# Editing a nanobody against an aldehyde-activating protein

The target is an aldehyde-activating protein from Alphaproteobacteria, possibly a single domain of it.

Target sequence: MIDAPSNTHGQCHCGAVKFEGKGPVKGVDACHCATCRHLNGGPYMGVGFHNGITLTQSDALKWYESSAWARRGFCGECGTSLFYNLKGSAFTSVSSGCLDMPRGLTLSREYFIDEKPDFYDFSGERPRLTAAEAFASFQKLDAQKDDDND

Starting nanobody: QVQLVESGGGSVQAGGSLRLSCAASGRTDRLRAMAWFRQAPGKERENVAVIFFKSGSTYYAESVKGRFTISRDNAKNTVYLQMNSLKPEDTAVYYCAAMEELGLFQGLGLAADYWGQGTQVTVSS

The two are predicted to dock like this:
């Protein structure tokens, strides 16, 4: 097996949208916010690609402008929810079920735990961030990208 | 469509206090959070404080922690920023902002759906 990280491949359910994520896969993040649950029928379970994705087949890909700063990608043929993209950024989160993922990938973080409905919980130990904690962590991440390449 | 109107800006001596208000009107039922941002001359707009509607939790920029308090009056769709122990470096135009979505990331610092016109705060030495 290669020692260097390779890109991760993925597709929608019907195969009309195909892509690869650039860079290493670090884990799955869950988002419990109302928007994510409305769009996905449950928490959004995504894998972040800070260097973005490459679309290798995209004629069926459609974008919903969910807010002034974010858009959601989905397949117009089969309805698969695929992407969360920050406008003006390479950062793209990919729905974890759409990836050809290696074994051992874990649920790493839960965001907006204070918006999670009571009827489900995920077992295991991991950071569970409220909305305020998530915003604080996003501000730190943005500052580190400006000055820190480690 | 949401409209945001700020009030309460003005001039004050260092060490003084001001209270800003932001009234939201229109289709406010989808709002998830409101925030205050500020922009000093020659600087980028920065987030000052956020209040999250469902939990009531708050976020503050490090430069204002312990001095500023954001609060909300649900009955009036109004958010306040109480600014105490004001310093000359707090001089800026203060903008009210509102969000219909709470994003997984917000690396741009301007992640809001609606913006007010701004109100000037001037803190003299």
């Amino acid at each position: 097996m290669i020692d260097a990280p390779s890109n991760t491949h993925g597709q929608c359910h019907c195969g009309a949208v195909k892509f690869e994520g650039k860079g290493p896969v670090k884990g799955v993040d869950a988002c419990h916010c109302a928007t994510c649950r409305h769009l996905n029928g449950g928490p959004y379970m995504g894998v972040g690609f800070h260097n973005g994705i490459t679309l290798t087949q995209s004629d069926a890909l459609k974008w919903y402008e969910s807010s002034a700063w974010a858009r959601r990608g989905f397949c117009g043929e089969c309805g698969t929810s695929l992407f969360y993209n920050l406008k003006g950024s390479a950062f793209t989160s990919v729905s974890s079920g759409c990836l050809d993922m290696p074994r051992g990938l874990t649920l790493s973080r839960e965001y907006f735990i204070d918006e999670k409905p009571d009827f489900y919980d995920f077992s295991g130990e991991r950071p569970r961030l409220t909305a305020a904690e998530a915003f604080a962590s996003f501000q730190k991440l943005d500052a580190q990208k400006d000055d820190d390449n480690d | 469509q949401v409209q945001l109107v700020e009030s309460g800006g003005g001039s004050v001596q260092a060490g003084g206090s001001l209270r800003l208000s932001c009234a939201a009107s229109g289709r406010t039922d989808r709002l998830r959070a409101m925030a205050w941002f500020r922009q000093a001359p020659g600087k980028e707009r920065e987030n000052v404080a956020v209040i999250f509607f469902k939990s009531g939790s708050t976020y503050y920029a490090e430069s204002v922690k312990g001095r500023f308090t954001i609060s909300r009056d649900n009955a009036k769709n109004t958010v306040y920023l109480q600014m105490n122990s004001l310093k000359p470096e707090d001089t800026a135009v203060y903008y009210c902002a509102a969000m219909e979505e709470l994003g997984l990331f917000q690396g741009l610092g301007l992640a809001a759906d609606y913006w007010g016109q701004g109100t000037q705060v001037t803190v003299s030495s």

Residues are numbered sequentially along each chain, not by an antibody scheme. All structures and binding effects here are computed, not measured.

The nanobody starts out engaging the target through two loops. In CDR2, Phe52 rests against a target helix at Ala131, Ala132 and Phe135. In CDR3, Glu101 forms a salt bridge with target Arg72, while Leu102, Leu104 and Phe105 meet largely aromatic surfaces.

Each mutant is compared with the parent sequence, the best design so far. Edited residues belong to the binder, and the residues they touch belong to the target.

## Aspartate at 57, isoleucine at 102

Aspartate goes in place of Ser57, which grazes Asp114 and Ala132, and isoleucine in place of Leu102, which packs on Phe112. For this mutant, predicted binding deteriorates. Ile102 keeps the Phe112 contact, but Asp57 sits near the equally negative Asp114. Repulsion is plausible, though neither edit is tested alone.

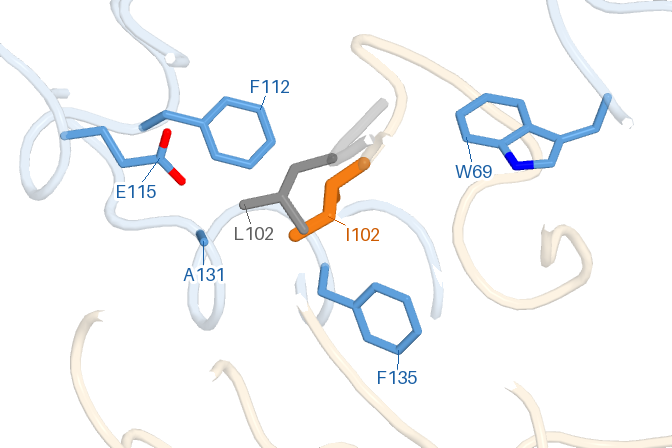
Isoleucine in place of Leu102 near target Phe112 and Phe135, with the old side chain gray, the new one orange and target residues blue. The close-ups each come from a single predicted structure, whose polar contacts are dashed; a bond that most other predictions lack is treated as absent in the text.

## Valine at 52

The edit is valine in place of Phe52, whose ring covers Ala131, Ala132 and Phe135. The predicted outcome is a steep decline, and the binder cannot be placed with confidence. Valine is probably too short to cover this flat helical surface.

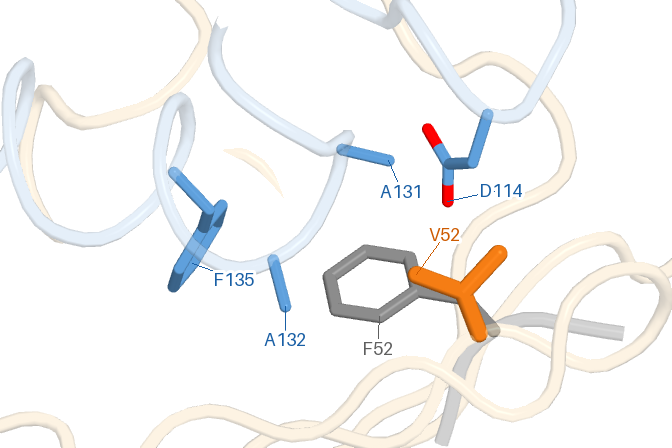
Valine in place of Phe52, with target Ala131, Ala132 and Phe135.

## Isoleucine at 52, methionine at 105

Isoleucine in place of Phe52, on that same helix, accompanies methionine in place of Phe105, which contacts His50, Phe91, Phe138 and Leu141. The expected effect on affinity is strongly detrimental. No reliable pose emerges. Both edits stay hydrophobic but remove rings, suggesting that shape matters at one or both sites.

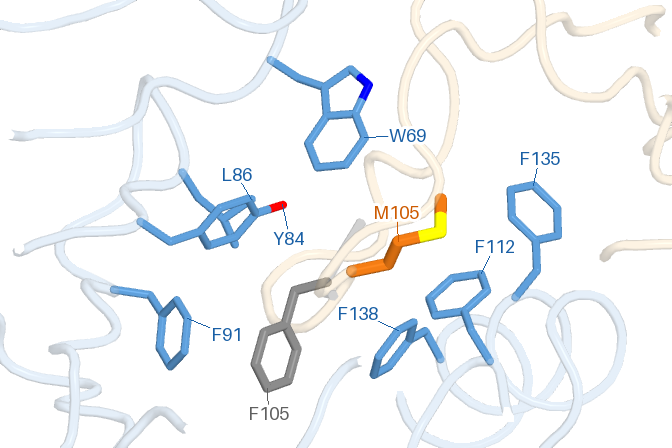
Methionine in place of Phe105, with target Tyr84, Phe91 and Phe138.

## Histidine at 100

This mutant has histidine in place of CDR3's Glu100, which only brushes Thr35. It is predicted to bind comparably to the parent sequence, which stays. His100 skims Thr35 and Ser66, so removing the negative charge seems insufficient to help.

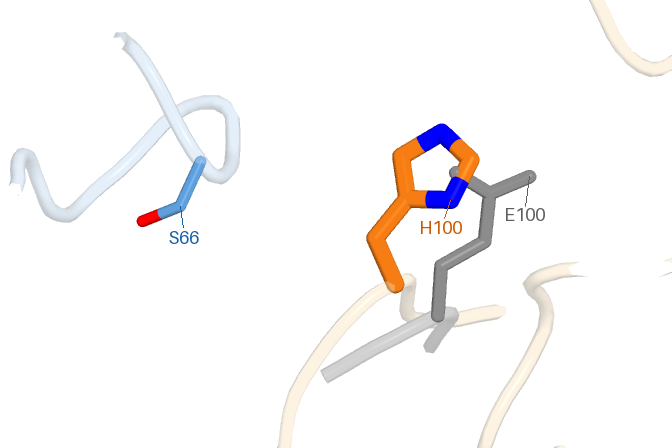
Histidine in place of Glu100, with target Ser66.

## Tryptophan at 32, asparagine at 103

Tryptophan goes in place of CDR1's Arg32, which grazes Ala34, and asparagine in place of Gly103, which lightly touches Trp69, Tyr84, Phe112 and Phe138. The mutant is expected to bind far less avidly, and its pose is uncertain. Glycine's surroundings may leave no room for a side chain, although the bulky tryptophan could also be responsible.

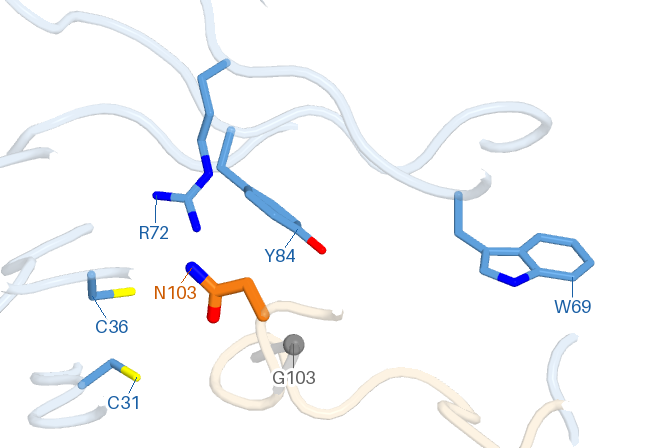
Asparagine in place of Gly103, with target Trp69, Arg72 and Tyr84.

## Lysine at 100

Next comes lysine in place of Glu100, at the fringe of Thr35. Computed affinity improves, and this becomes the parent sequence. Lys100 only skims Thr35, Ser66 and Ser67. Binder Glu101 gains packing on Ser66, but it does so with histidine at 100 too, so the contacts do not explain the gain.

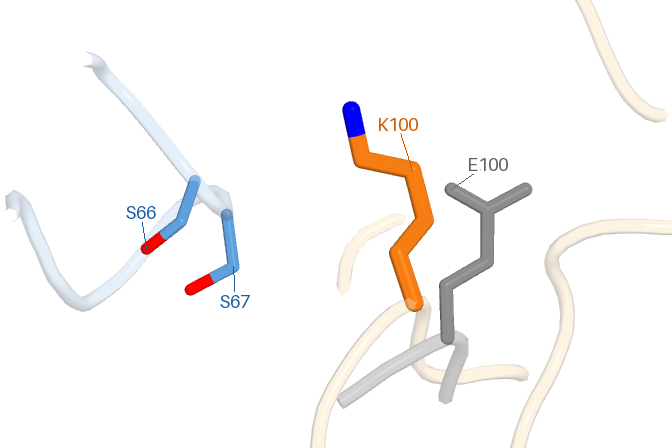
Lysine in place of Glu100, with target Ser66 and Ser67.

## Arginine at 108

Arginine goes in place of Leu108, which lies loosely against Phe138 and Asp142. Predicted binding persists essentially unchanged, and the edit is not kept. Arg108 hydrogen-bonds to the Gly88 backbone, while binder Gln106 loses Phe135. Gain and loss may cancel.

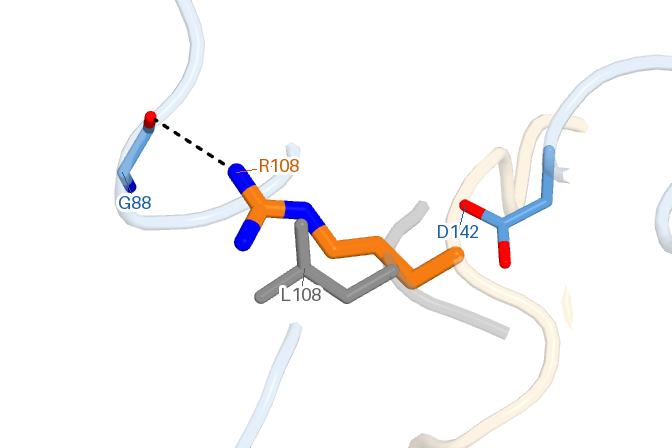
Arginine in place of Leu108, with target Gly88 and Asp142.

## Tyrosine at 102, arginine at 113

Tyrosine in place of Leu102, against Phe112, comes with arginine in place of Asp113, which touches Ser67 and hydrogen-bonds to the Ala68 backbone. The modelled outcome is a large decline. Tyr102 adds a hydrogen bond to Glu115, but Arg113 finds no stable partner, and binder Glu101 loses its bond to Ser67. The weakened polar network may outweigh the new bond.

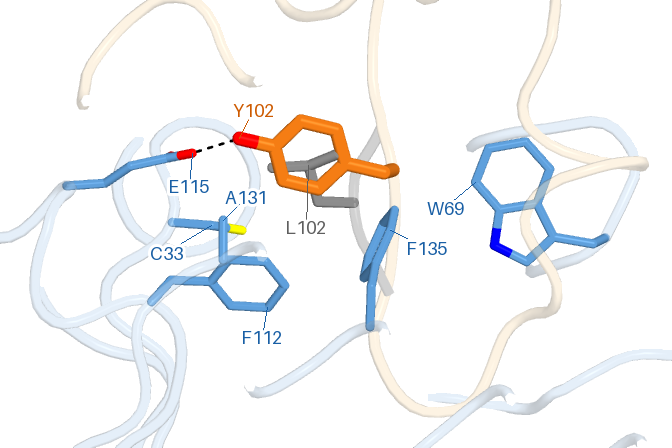
Tyrosine in place of Leu102, with target Phe112 and Glu115.

## Glycine at 52, aspartate at 107

Glycine goes in place of helix-packing Phe52, and aspartate in place of Gly107, which grazes Leu86. The predicted effect on affinity is severely detrimental. Gly52 scarcely reaches Ala131, and Asp107 puts a charge near hydrophobic Phe91 and Leu141. Either could hurt, and losing the ring fits the earlier results at 52.

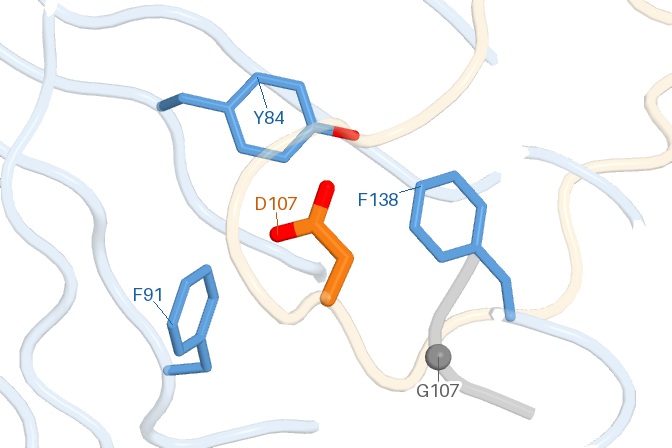
Aspartate in place of Gly107 near target Tyr84, Phe91 and Phe138, with the old binder superposed on the new pose.

## Glycine at 50

This binder has glycine in place of CDR2's Val50, which packs on Phe135. It is predicted to bind more weakly than the parent sequence. Gly50 holds no contact, probably leaving a gap beside the target's ring.

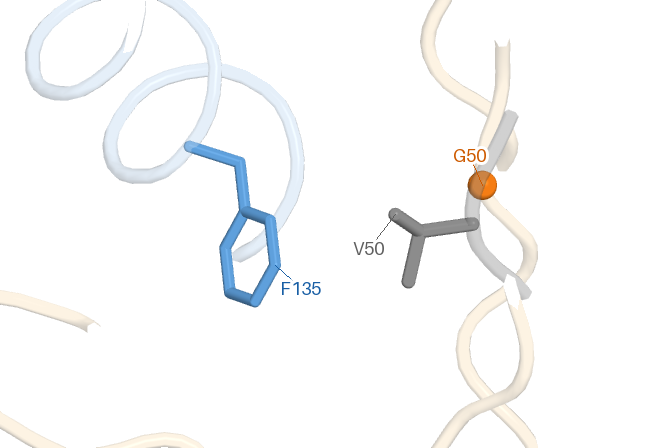
Glycine in place of Val50, with target Phe135.

## Tyrosine at 105, phenylalanine at 106

Tyrosine goes in place of Phe105, which now packs on Phe91 and Phe138, and phenylalanine in place of Gln106, which contacts Trp69 and Phe135. The mutant is expected to bind more avidly, and both edits enter the parent sequence. Tyr105 keeps its partners and adds Leu86 and Leu141, while Phe106 meets the same two rings as the glutamine did. Fuller aromatic packing probably helps, though the credit cannot be divided.

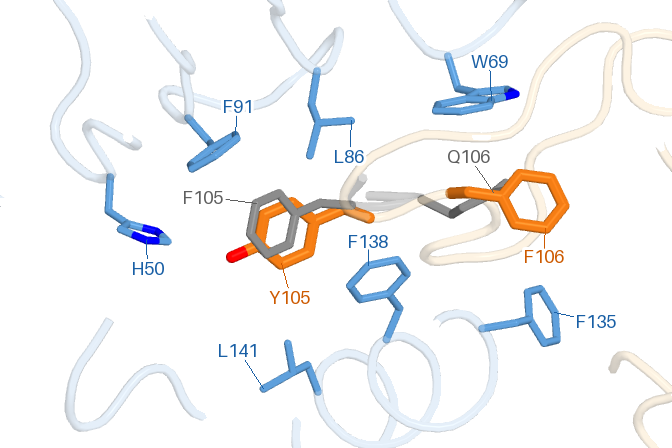
Tyrosine in place of Phe105 and phenylalanine in place of Gln106, with target Trp69, Phe91, Phe135 and Phe138.

## Isoleucine at 58 and 101

Isoleucine goes in place of both Thr58, which grazes Ala132, and Glu101, which pairs with Arg72, hydrogen-bonds to Ser66 and Ser67, and packs on Thr35 and Trp69. Computed affinity falls sharply. Ile58 remains peripheral, whereas Ile101 retains only packing on Ser67, and binder Asp113 loses its contacts too. The missing carboxylate is the likelier cause.

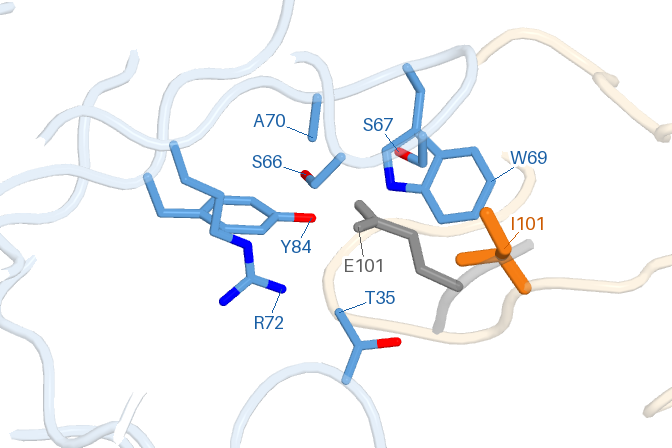
Isoleucine in place of Glu101, with target Ser66, Ser67, Trp69 and Arg72.

## Glutamate at 54, valine at 102

Glutamate goes in place of Lys54, which lies against Glu115, and valine in place of Leu102, on Phe112. Predicted binding improves, and both edits join the parent sequence. Glu54 adds packing on Ala34 and a salt bridge with Arg37, a positive charge the lysine approached in the starting design. Val102 keeps Phe112, which binder Phe52 now also reaches. Better charge matching is a plausible reason, but valine may contribute.

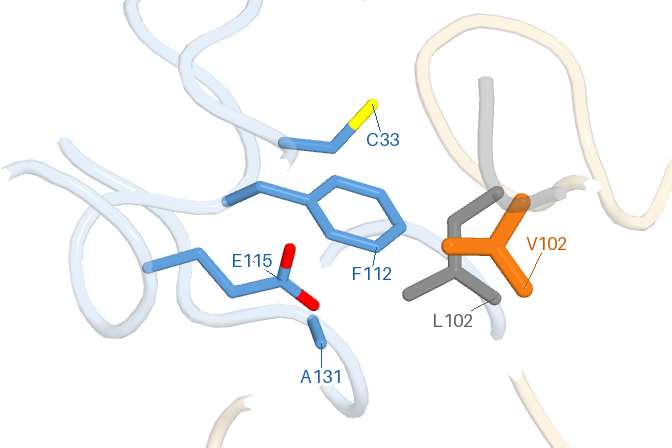
Valine in place of Leu102, with target Cys33, Phe112 and Glu115.

## Tryptophan at 52, arginine at 57

Tryptophan goes in place of Phe52, now spanning Phe112 and the helix, and arginine in place of Ser57, now hydrogen-bonded to the Ala132 backbone. The predicted outcome is a decline. Trp52 keeps the helix but loses Phe112. Arg57 trades the backbone bond for a salt bridge with Asp114, which loses its hydrogen bond to binder Ser55. The larger side chains may disturb a close fit.

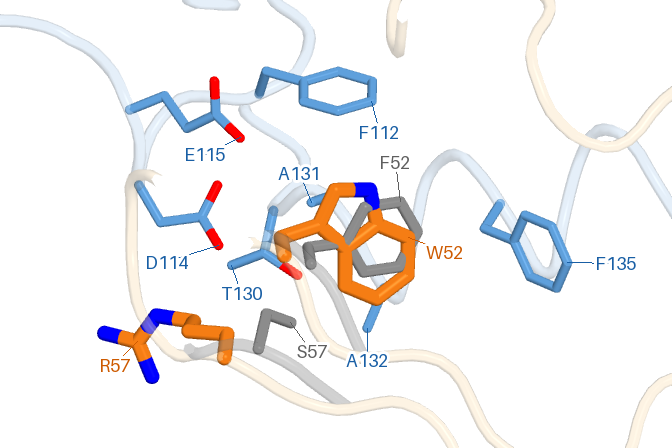
Tryptophan in place of Phe52 and arginine in place of Ser57, with target Phe112, Asp114, Ala132 and Phe135.

## Tyrosine at 32, glycine at 50

Tyrosine in place of Arg32, which brushes Ala34 and Thr35, accompanies glycine in place of Val50, against Phe135. The expected effect on affinity is detrimental. Tyr32 packs on Ala34 and Thr35 and hydrogen-bonds to His38, but Gly50 again loses Phe135. Since that glycine is unfavorable alone, it probably accounts for the decline.

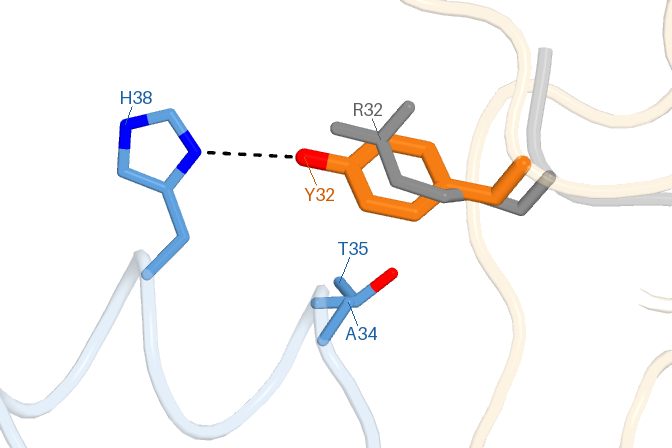
Tyrosine in place of Arg32, with target Ala34, Thr35 and His38.

## The resulting design

The best design carries Glu54, Lys100, Val102, Tyr105 and Phe106. It is predicted to bind far better than the start, through a confidently modelled interface.

Final sequence: QVQLVESGGGSVQAGGSLRLSCAASGRTDRLRAMAWFRQAPGKERENVAVIFFESGSTYYAESVKGRFTISRDNAKNTVYLQMNSLKPEDTAVYYCAAMKEVGLYFGLGLAADYWGQGTQVTVSS

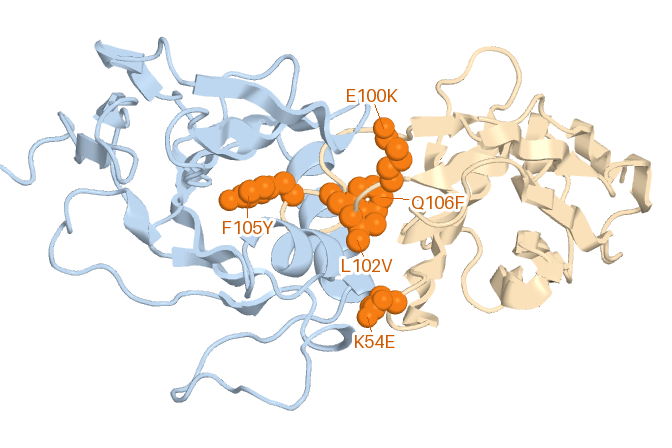
The final complex, with the target pale blue, the binder pale orange and side chains that differ from the start as orange spheres.

## What this target wants

The predictions favor hydrophobic cover around target Phe135: phenylalanine at binder position 52, supported by valine at 50. The best design also sets rings at 105 and 106 against the target's aromatics, with Val102 on Phe112 and Leu104 on Tyr44 and Tyr111.

Around this core, they favor acidic binder residues: Glu101 facing Arg72, Glu54 facing Arg37, and Asp113 at the Ala68 backbone. Serines at 55 and 57 supply short hydrogen bonds, and lysine is preferred at 100 for unclear reasons.

The predictions argue against shrinking positions 50 or 52. More tentatively, because these edits come in pairs, they disfavor tryptophan at 52, charge at 57, replacing the glycines at 103 and 107, and removing the carboxylates at 101 and 113.